Biochemist: An arginine in one loop of our target, a DUF1540 domain-containing protein from Clostridium, lies against the light chain of an antibody Fv.

The target sequence is MTKLKCDACSCAYNNDYYCCIDSIQVGGREATHKSSTCCDSFAEKSGAMSNSNQRSNPEMVVGCEATNCVYNANHKCDASEICISGDHACKPRETECATFHCK

The starting Fv is VH: EVQLVESGGGVVQPGRSLRLSCAASEFTSGNYAMHWVRQAPGKGLEWVALIPPGVGVKYYADSVKGRFTISRDNSKNTLYLQMNSLRAEDTAVYYCARKRNEYYISYRYMDVWGQGTTVTVSS VL: EIVMTQSPAFMSATPGDKVNISCKASQDIYRSVNWYQQKPGEAAIFIIQEADLLRPGISPRFSGSGYGTDFTLTINNIESEDAAYYFCLQTDDNAFTFGGGTKVEIK

Here is the predicted structure of the unmutated complex.
């Protein structure tokens, strides 16, 4: 389980900088820099999403395709905390794993 | 493995409406992104619409924006495509598709496809 | 929308040939291209993920390459069962777009 902070406030699953789903996939096969990673679970927020009773989930399962990351253990993230960034993102590729660190 | 079965196709006149259904045989579609893809007779594939899990934004091809609405009813494990203001160019086989049974959420994969339902729009 | 230009539209091959199918995106889509195989009267089969990752259960005769705007599906040692339509799909944008397709026939 990994603690996740997320500044992609345009994501449908973001609630007050935490994620409301219980697992995400980090993309970035062969990434050597964080800018080549992404949150593949990102979905753009609808303007009509008021009244959602979504629970934020600070700890979750993080899948990861970025095998060059020091925290990647068999396609899962073993970091205790990660940050997903993507202020003003409209699609997955405009996000990144800010915690990525190349081996 | 999940099976997807489309229904609701038929012959309709231009300007009319039709609602397609896609039933999943197991595991609720609410945890998965669902897609509609169509193929006109003798033509290639055209992606039509996507509904992500939860309350995420629905996405549509430009050719159907404003006329088609993707939706689902998780209690019935069923995906829908409401097609309004139908045109002759909407004549196609319509497939529903989703990702394989996996824990991680991603909407970019269409591993499992139904057999399709045929919509014919002609006067 | 992102336009995917696929070529050739049609090709004929002999068993044992190496076949290349091209797909070009109208903008940089990184490696966000999936490839699908469709045999007549059937639903499509997902064969290549993210430009170059072979899907489980798909013959290793299939491979993919590319980055940015230019992508290629390669079929090595083509067999009669490979006769099908092949489609690229971009998934970089929120609205997905298929290429126009390539019909492959085997003589």
């Amino acid at each position: 389980m990994t603690k996740l902070k997320c500044d992609a406030c345009s994501c449908a699953y973001n609630n007050d900088y935490y994620c409301c789903i219980d697992s995400i996939q980090v993309g970035g096969r062969e990434a050597t820099h964080k800018s080549s990673t992404c949150c593949d679970s990102f979905a753009e927020k609808s303007g009509a999403m008021s009244n959602s009773n979504q629970r934020s989930n600070p700890e979750m399962v993080v899948g990861c395709e970025a095998t060059n990351c020091v925290y990647n253990a068999n396609h899962k993230c073993d970091a205790s905390e990660i940050c997903i960034s993507g202020d003003h993102a409209c699609k997955p590729r405009e996000t990144e794993c800010a915690t990525f660190h190349c081996k | 493995e999940v099976q997807l079965v489309e229904s609701g196709g038929g012959v309709v006149q231009p300007g009319r409406s039709l609602r397609l259904s896609c039933a999943a045989s197991e595991f609720t579609s609410g945890n998965y992104a669902m897609h509609w893809v169509r193929q006109a007779p003798g033509k290639g594939l055209e992606w039509v619409a996507l509904i992500p899990p939860g309350v995420g934004v629905k996405y549509y091809a430009d050719s159907v924006k404003g006329r088609f609405t993707i939706s689902r009813d998780n209690s019935k494990n069923t995906l829908y495509l409401q097609m309004n203001s139908l045109r002759a160019e909407d004549t196609a086989v319509y497939y529903c598709a989703r990702k394989r049974n996996e824990y991680y959420i991603s909407y970019r994969y269409m591993d499992v496809w139904g057999q399709g339902t045929t919509v014919t729009v002609s006067s | 929308e992102i336009v995917m230009t696929q070529s050739p539209a049609f090709m004929s091959a002999t068993p044992g040939d190496k076949v290349n199918i091209s797909c070009k995106a109208s903008q940089d889509i990184y490696r966000s291209v999936n490839w699908y195989q469709q045999k007549p009267g059937e639903a499509a089969i997902f064969i290549i993920q993210e430009a170059d990752l072979l899907r489980p259960g798909i013959s290793p005769r299939f491979s993919g390459s590319g980055y940015g705007t230019d992508f290629t599906l390669t079929i090595n040692n083509i067999e009669s069962e490979d006769a099908a339509y092949y489609f690229c799909l971009q998934t970089d944008d929120n609205a997905f777009t298929f290429g126009g397709g390539t019909k492959v026939e085997i003589k």

How do they meet?

Structural biologist: That arginine, target Arg29, faces VL, as do target Lys91 and Arg93. VH covers target Tyr13, the strand holding Ser23 and Gln25, and the loop from Asp40 to Lys45. Numbering runs sequentially along each chain and follows no antibody scheme. Structures and outcomes alike are computed, with no bench measurement behind them.

Biochemist: What happens in the first round, with VH Y59K in CDR-H2?

Structural biologist: Predicted affinity decreases sharply. VH Tyr59 hydrogen bonds to the backbone of target Glu44, while the lysine variant cannot be placed reliably. A flexible, charged chain may be a poor substitute for a ring that holds its hydroxyl in position.

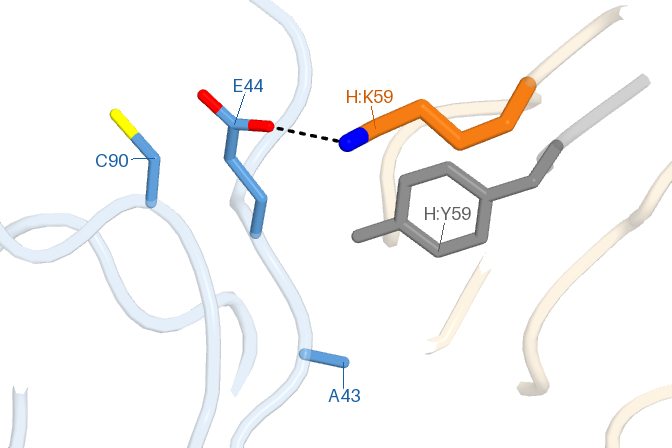
VH Y59K is shown with target Ala43, Glu44 and Cys90, the old side chain in gray, the new in orange and the target residues in blue. These views use one predicted model apiece and draw its polar contacts as dashes; the text counts only contacts that most of the models share.

Biochemist: And VL D52Q, in CDR-L2?

Structural biologist: That swap decreases predicted affinity. VL Asp52 forms a salt bridge with target Arg29. The glutamine variant's pose is uncertain, but a neutral amide cannot supply that charge pairing, which plausibly explains the loss.

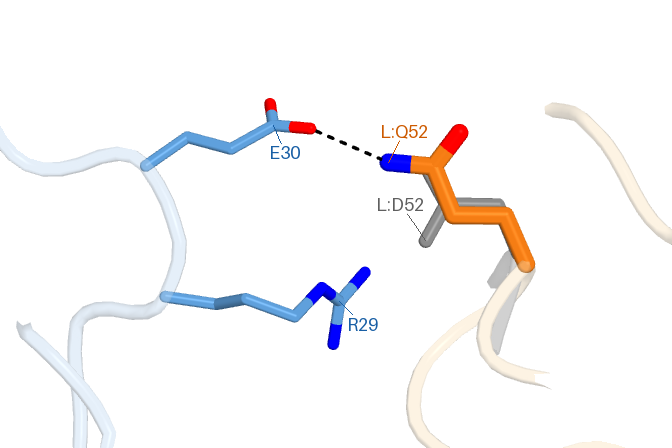
VL D52Q is shown with target Arg29 and Glu30.

Biochemist: What does VL D28E do in CDR-L1?

Structural biologist: Predicted affinity is about unchanged. The backbone hydrogen bond from VL Asp28 to target Arg93 goes, and glutamate finds no lasting partner. Meanwhile, VH Tyr59 shifts its hydrogen bond from the backbone of target Glu44 to the side chain. The lost VL contact seems dispensable, and the starting Fv remains the best design so far.

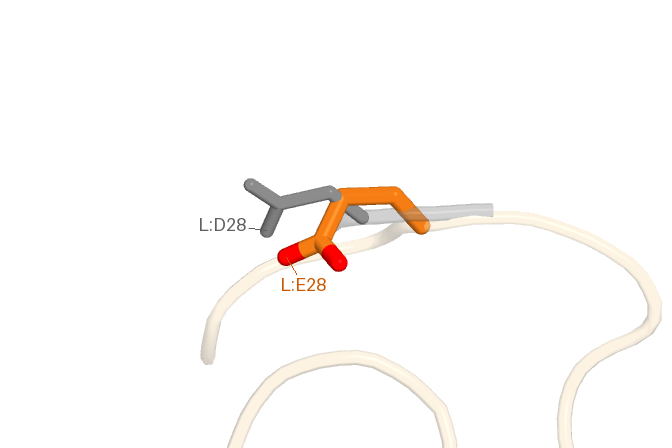
VL D28E is shown with no target residue near enough to draw.

Biochemist: How about VH G54F, in CDR-H2?

Structural biologist: Predicted affinity increases. Glycine has no persistent contact, whereas phenylalanine rests against target Ile21. The ring probably covers hydrophobic surface that glycine leaves open. This swap is carried forward.

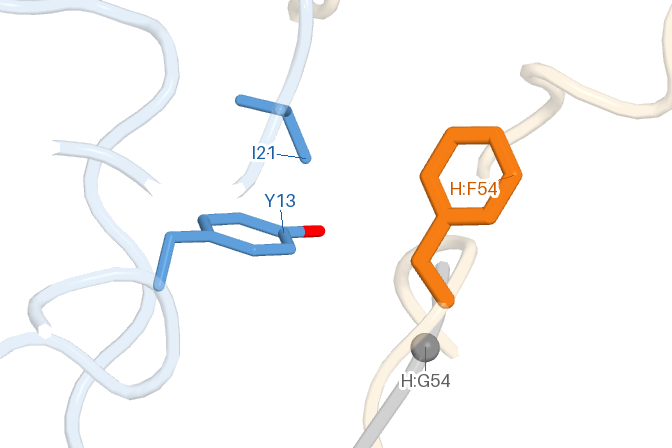
VH G54F appears with target Tyr13 and Ile21.

Biochemist: With that in place, what comes of VH Y107R in CDR-H3?

Structural biologist: There is a large decrease in predicted affinity. VH Tyr107 lies against target Phe42 and Ala43 and hydrogen bonds to the Phe42 backbone. No dependable pose emerges with arginine, so I can only infer that this spot suits a neutral aromatic ring better than a positive charge.

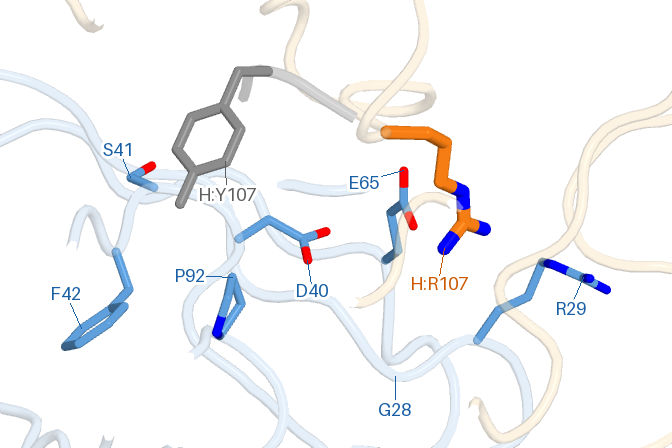
VH Y107R is overlaid on the earlier design's pose, with target Gly28, Arg29, Asp40, Ser41, Phe42, Glu65 and Pro92.

Biochemist: What about a framework swap, VL Q49I?

Structural biologist: Predicted affinity decreases steeply. VL Gln49 only grazes target Arg29 and Glu65, and the isoleucine variant has no trustworthy placement. Such light contacts do not explain so large a loss. A branched hydrophobe might sit badly near those charges or disturb the adjoining loop.

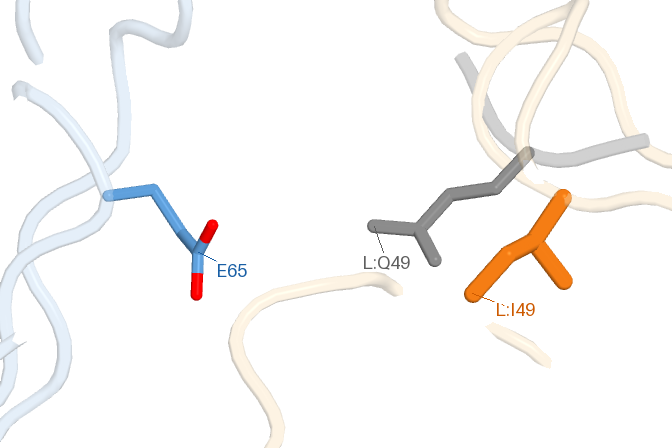
VL Q49I is drawn with target Glu65.

Biochemist: How does VH S106R fare in CDR-H3?

Structural biologist: It greatly decreases predicted affinity. In the best design so far, VH Ser106 just brushes target Asp40; with arginine, the arrangement of the complex is unclear. Arginine might seem a natural partner for an aspartate, but there may be room here only for something small.

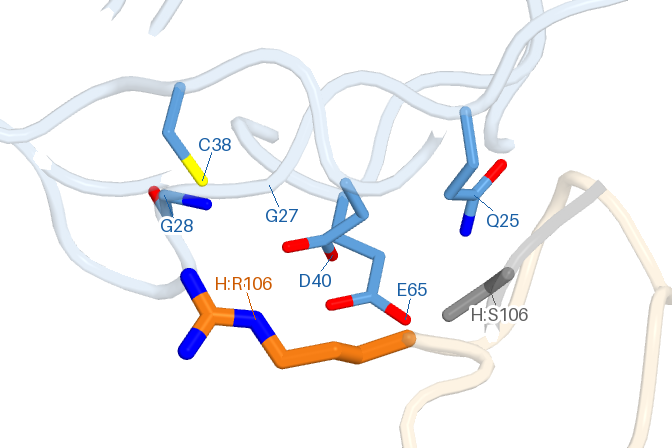
VH S106R is superimposed on the earlier design's pose, with target Gln25, Gly27, Gly28, Cys38, Asp40 and Glu65.

Biochemist: And VH N31R, in CDR-H1?

Structural biologist: This round brings an increase in predicted affinity. Asparagine has no stable contact, but arginine reaches target Asp22 and forms a salt bridge. Elsewhere, VH Tyr109 gains a hydrogen bond to target Asp40, while VH Tyr104 and Ile105 lose their packing against target Val62 and Ser41, respectively. The new charge pair is the likeliest cause of the gain, and the swap is kept alongside VH G54F.

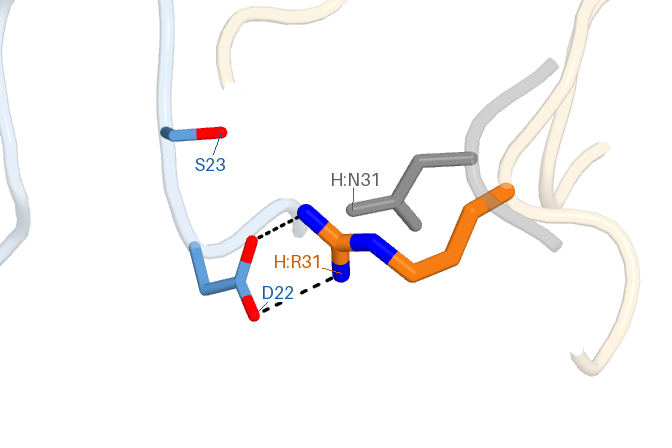
VH N31R is shown with target Asp22 and Ser23.

Biochemist: What follows from VL S32Y, in CDR-L1?

Structural biologist: Predicted affinity stays about level. Serine has no regular partner, while tyrosine leans on target Arg93. VH Tyr107 and Arg108 gain packing against target Phe42 and Asp40, respectively, and VL Glu50 gains a salt bridge with target Arg29, but VH Tyr109 loses its hydrogen bond to target Asp40. Added contacts need not bring a net benefit, and serine stays.

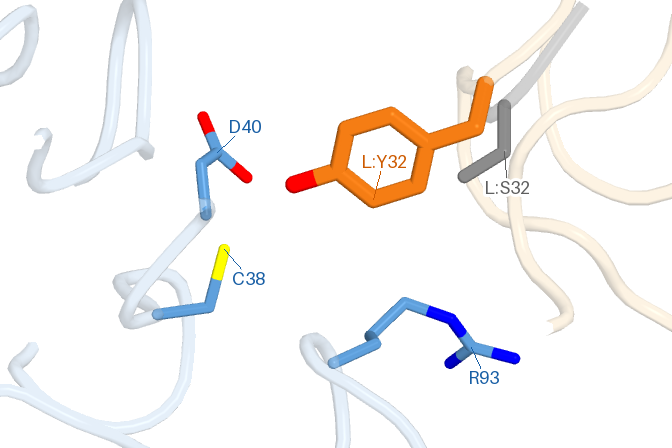
VL S32Y appears with target Cys38, Asp40 and Arg93.

Biochemist: And VL I29V, in the same loop?

Structural biologist: Predicted affinity increases. Neither residue is in sustained contact with the target, and VH Tyr103 even loses its packing against target Val61, so the contacts do not explain the gain. Perhaps the smaller side chain lets the loop settle differently. The swap joins the best design so far.

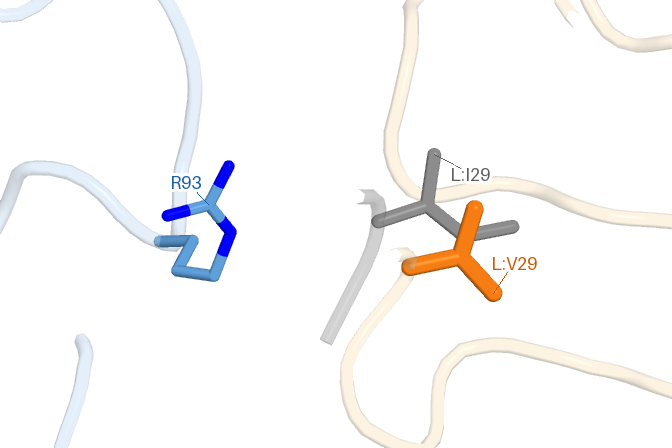
VL I29V is drawn with target Arg93.

Biochemist: What does VH P53W do in CDR-H2?

Structural biologist: Predicted affinity decreases by a wide margin. The backbone of VH Pro53 hydrogen bonds to target Tyr13, and tryptophan trades that bond for packing against the same residue. Proline's rigidity may hold the loop in a shape that a bulky ring cannot preserve.

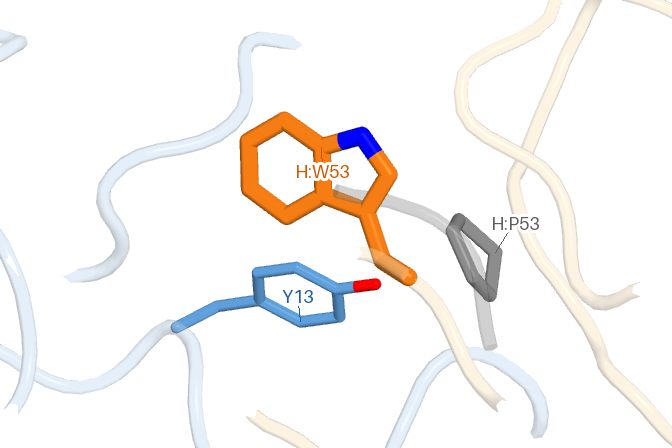
VH P53W is shown with target Tyr13.

Biochemist: How about VH Y103E, in CDR-H3?

Structural biologist: Predicted affinity hardly moves. Tyrosine and glutamate both hydrogen bond to target Ser23 through their own backbone, which probably explains why such different side chains are tolerated. Tyrosine is retained.

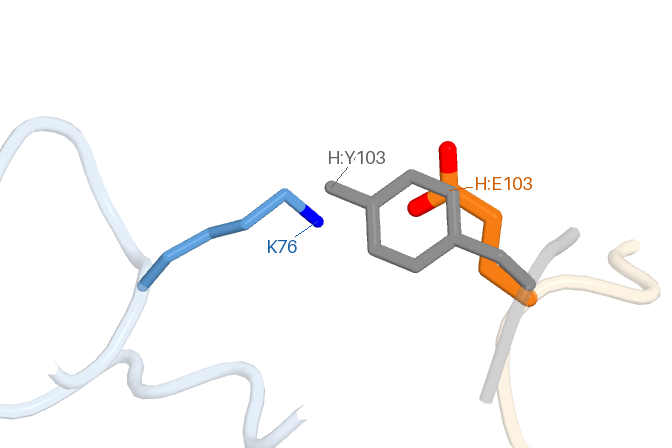
VH Y103E appears with target Lys76.

Biochemist: And VH Y103L, at the same position?

Structural biologist: Again, predicted affinity is essentially the same. Leucine keeps the backbone bond and adds packing against target Ser23 and Val61, while VH Tyr104 picks up target Ser23, Val61 and Gly63. Aromatic, acidic and aliphatic residues fare alike here, suggesting that the side chain matters little. This swap is left out too.

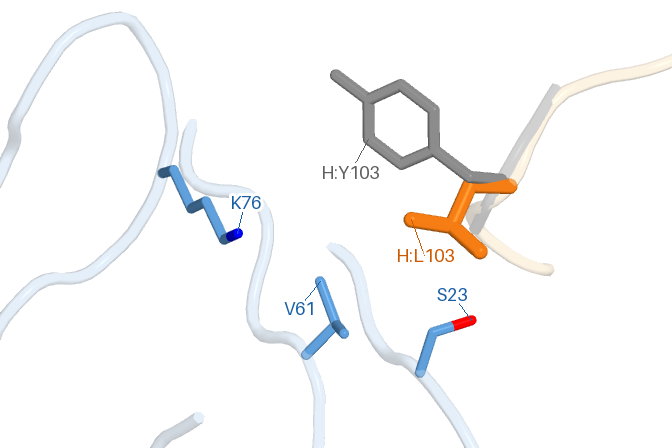
VH Y103L is drawn with target Ser23, Val61 and Lys76.

Biochemist: What happens with VH F54G, which restores the starting residue?

Structural biologist: Predicted affinity decreases sharply. By now VH Phe54 lies against both Tyr13 and Ile21 of the target, whereas glycine scarcely reaches Tyr13. New packing between VH Pro52 and target Ala43 does not compensate. The swaps in both directions point to the value of the ring, which stays.

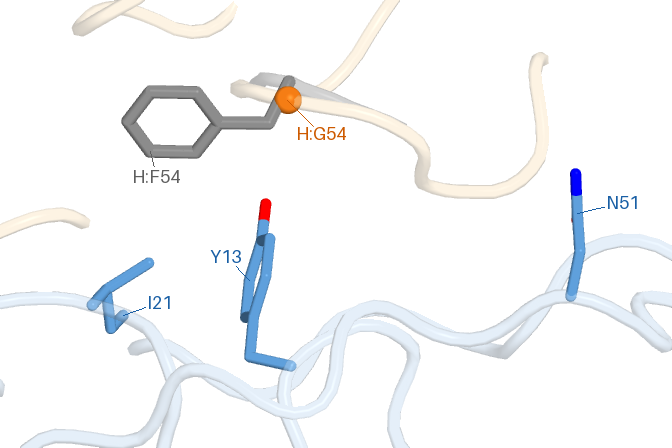
VH F54G is shown with target Tyr13, Ile21 and Asn51.

Biochemist: What about VL D92G, in CDR-L3?

Structural biologist: The result is a decrease in predicted affinity. VL Asp92 forms salt bridges with target Lys91 and Arg93 and presses against the latter, while glycine only skims Lys91. VL Tyr30 also loses its hydrogen bond to target Arg93. VH Tyr104 and Ile105 gain some packing, apparently too little to replace the charge pairing.

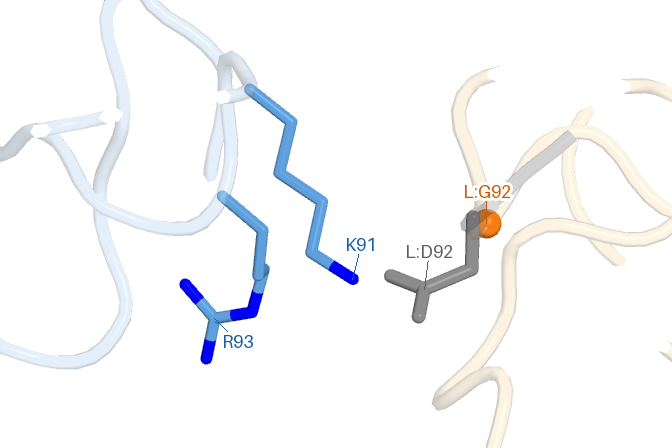
VL D92G appears with target Lys91 and Arg93.

Biochemist: And VH I105F, in CDR-H3?

Structural biologist: Predicted affinity holds roughly steady. Both residues sit against target Ile21 and make a backbone hydrogen bond to target Ser41, and phenylalanine also reaches target Asp22. Either hydrophobe seems to serve, and isoleucine remains.

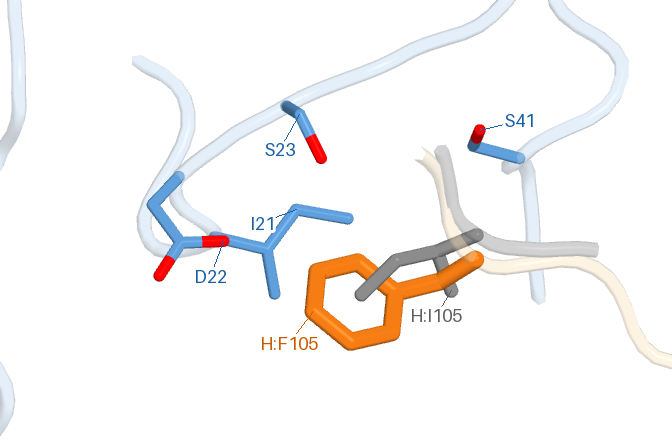
VH I105F is drawn with target Ile21, Asp22, Ser23 and Ser41.

Biochemist: Which design comes out best overall?

Structural biologist: The one carrying VH N31R, VH G54F and VL I29V, with a large increase in predicted affinity over the start and a confidently modelled interface.

Its sequence is VH: EVQLVESGGGVVQPGRSLRLSCAASEFTSGRYAMHWVRQAPGKGLEWVALIPPFVGVKYYADSVKGRFTISRDNSKNTLYLQMNSLRAEDTAVYYCARKRNEYYISYRYMDVWGQGTTVTVSS VL: EIVMTQSPAFMSATPGDKVNISCKASQDVYRSVNWYQQKPGEAAIFIIQEADLLRPGISPRFSGSGYGTDFTLTINNIESEDAAYYFCLQTDDNAFTFGGGTKVEIK

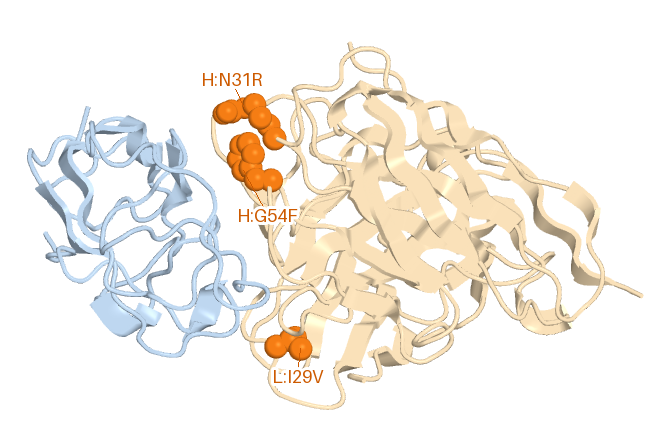
The whole final complex is shown with the target in pale blue, the Fv in pale orange and the side chains that differ from the start as orange spheres.

Biochemist: So what does this target want from a binder?

Structural biologist: The predictions favor opposite charges in particular places: acids at VL 52 for target Arg29 and at VL 92 for target Lys91 and Arg93, and arginine at VH 31 for target Asp22. They also favor aromatic residues: VH Phe54 against target Tyr13 and Ile21, VH Tyr59 bonded to target Glu44, and VH Tyr107 against target Ala43 and Pro92. VH Arg108 and Tyr109 engage target Asp40 in the final model, though no swap tests them.

Shape appears to matter too. The predictions prefer proline at VH 53, the small serine at VH 106, glutamine at VL 49 and, for unclear reasons, valine at VL 29. There is more freedom at VH 103, which accepts varied side chains, and at VH 105, which takes either hydrophobe tried.

They argue against removing those VL acids or the VH 54 ring, putting bulk at VH 53, or placing a branched hydrophobe at VL 49. Long, positive side chains are disfavored at VH 59, 106 and 107 despite the target acids nearby, so a new charge seems to help predicted affinity only where it has room and displaces nothing useful.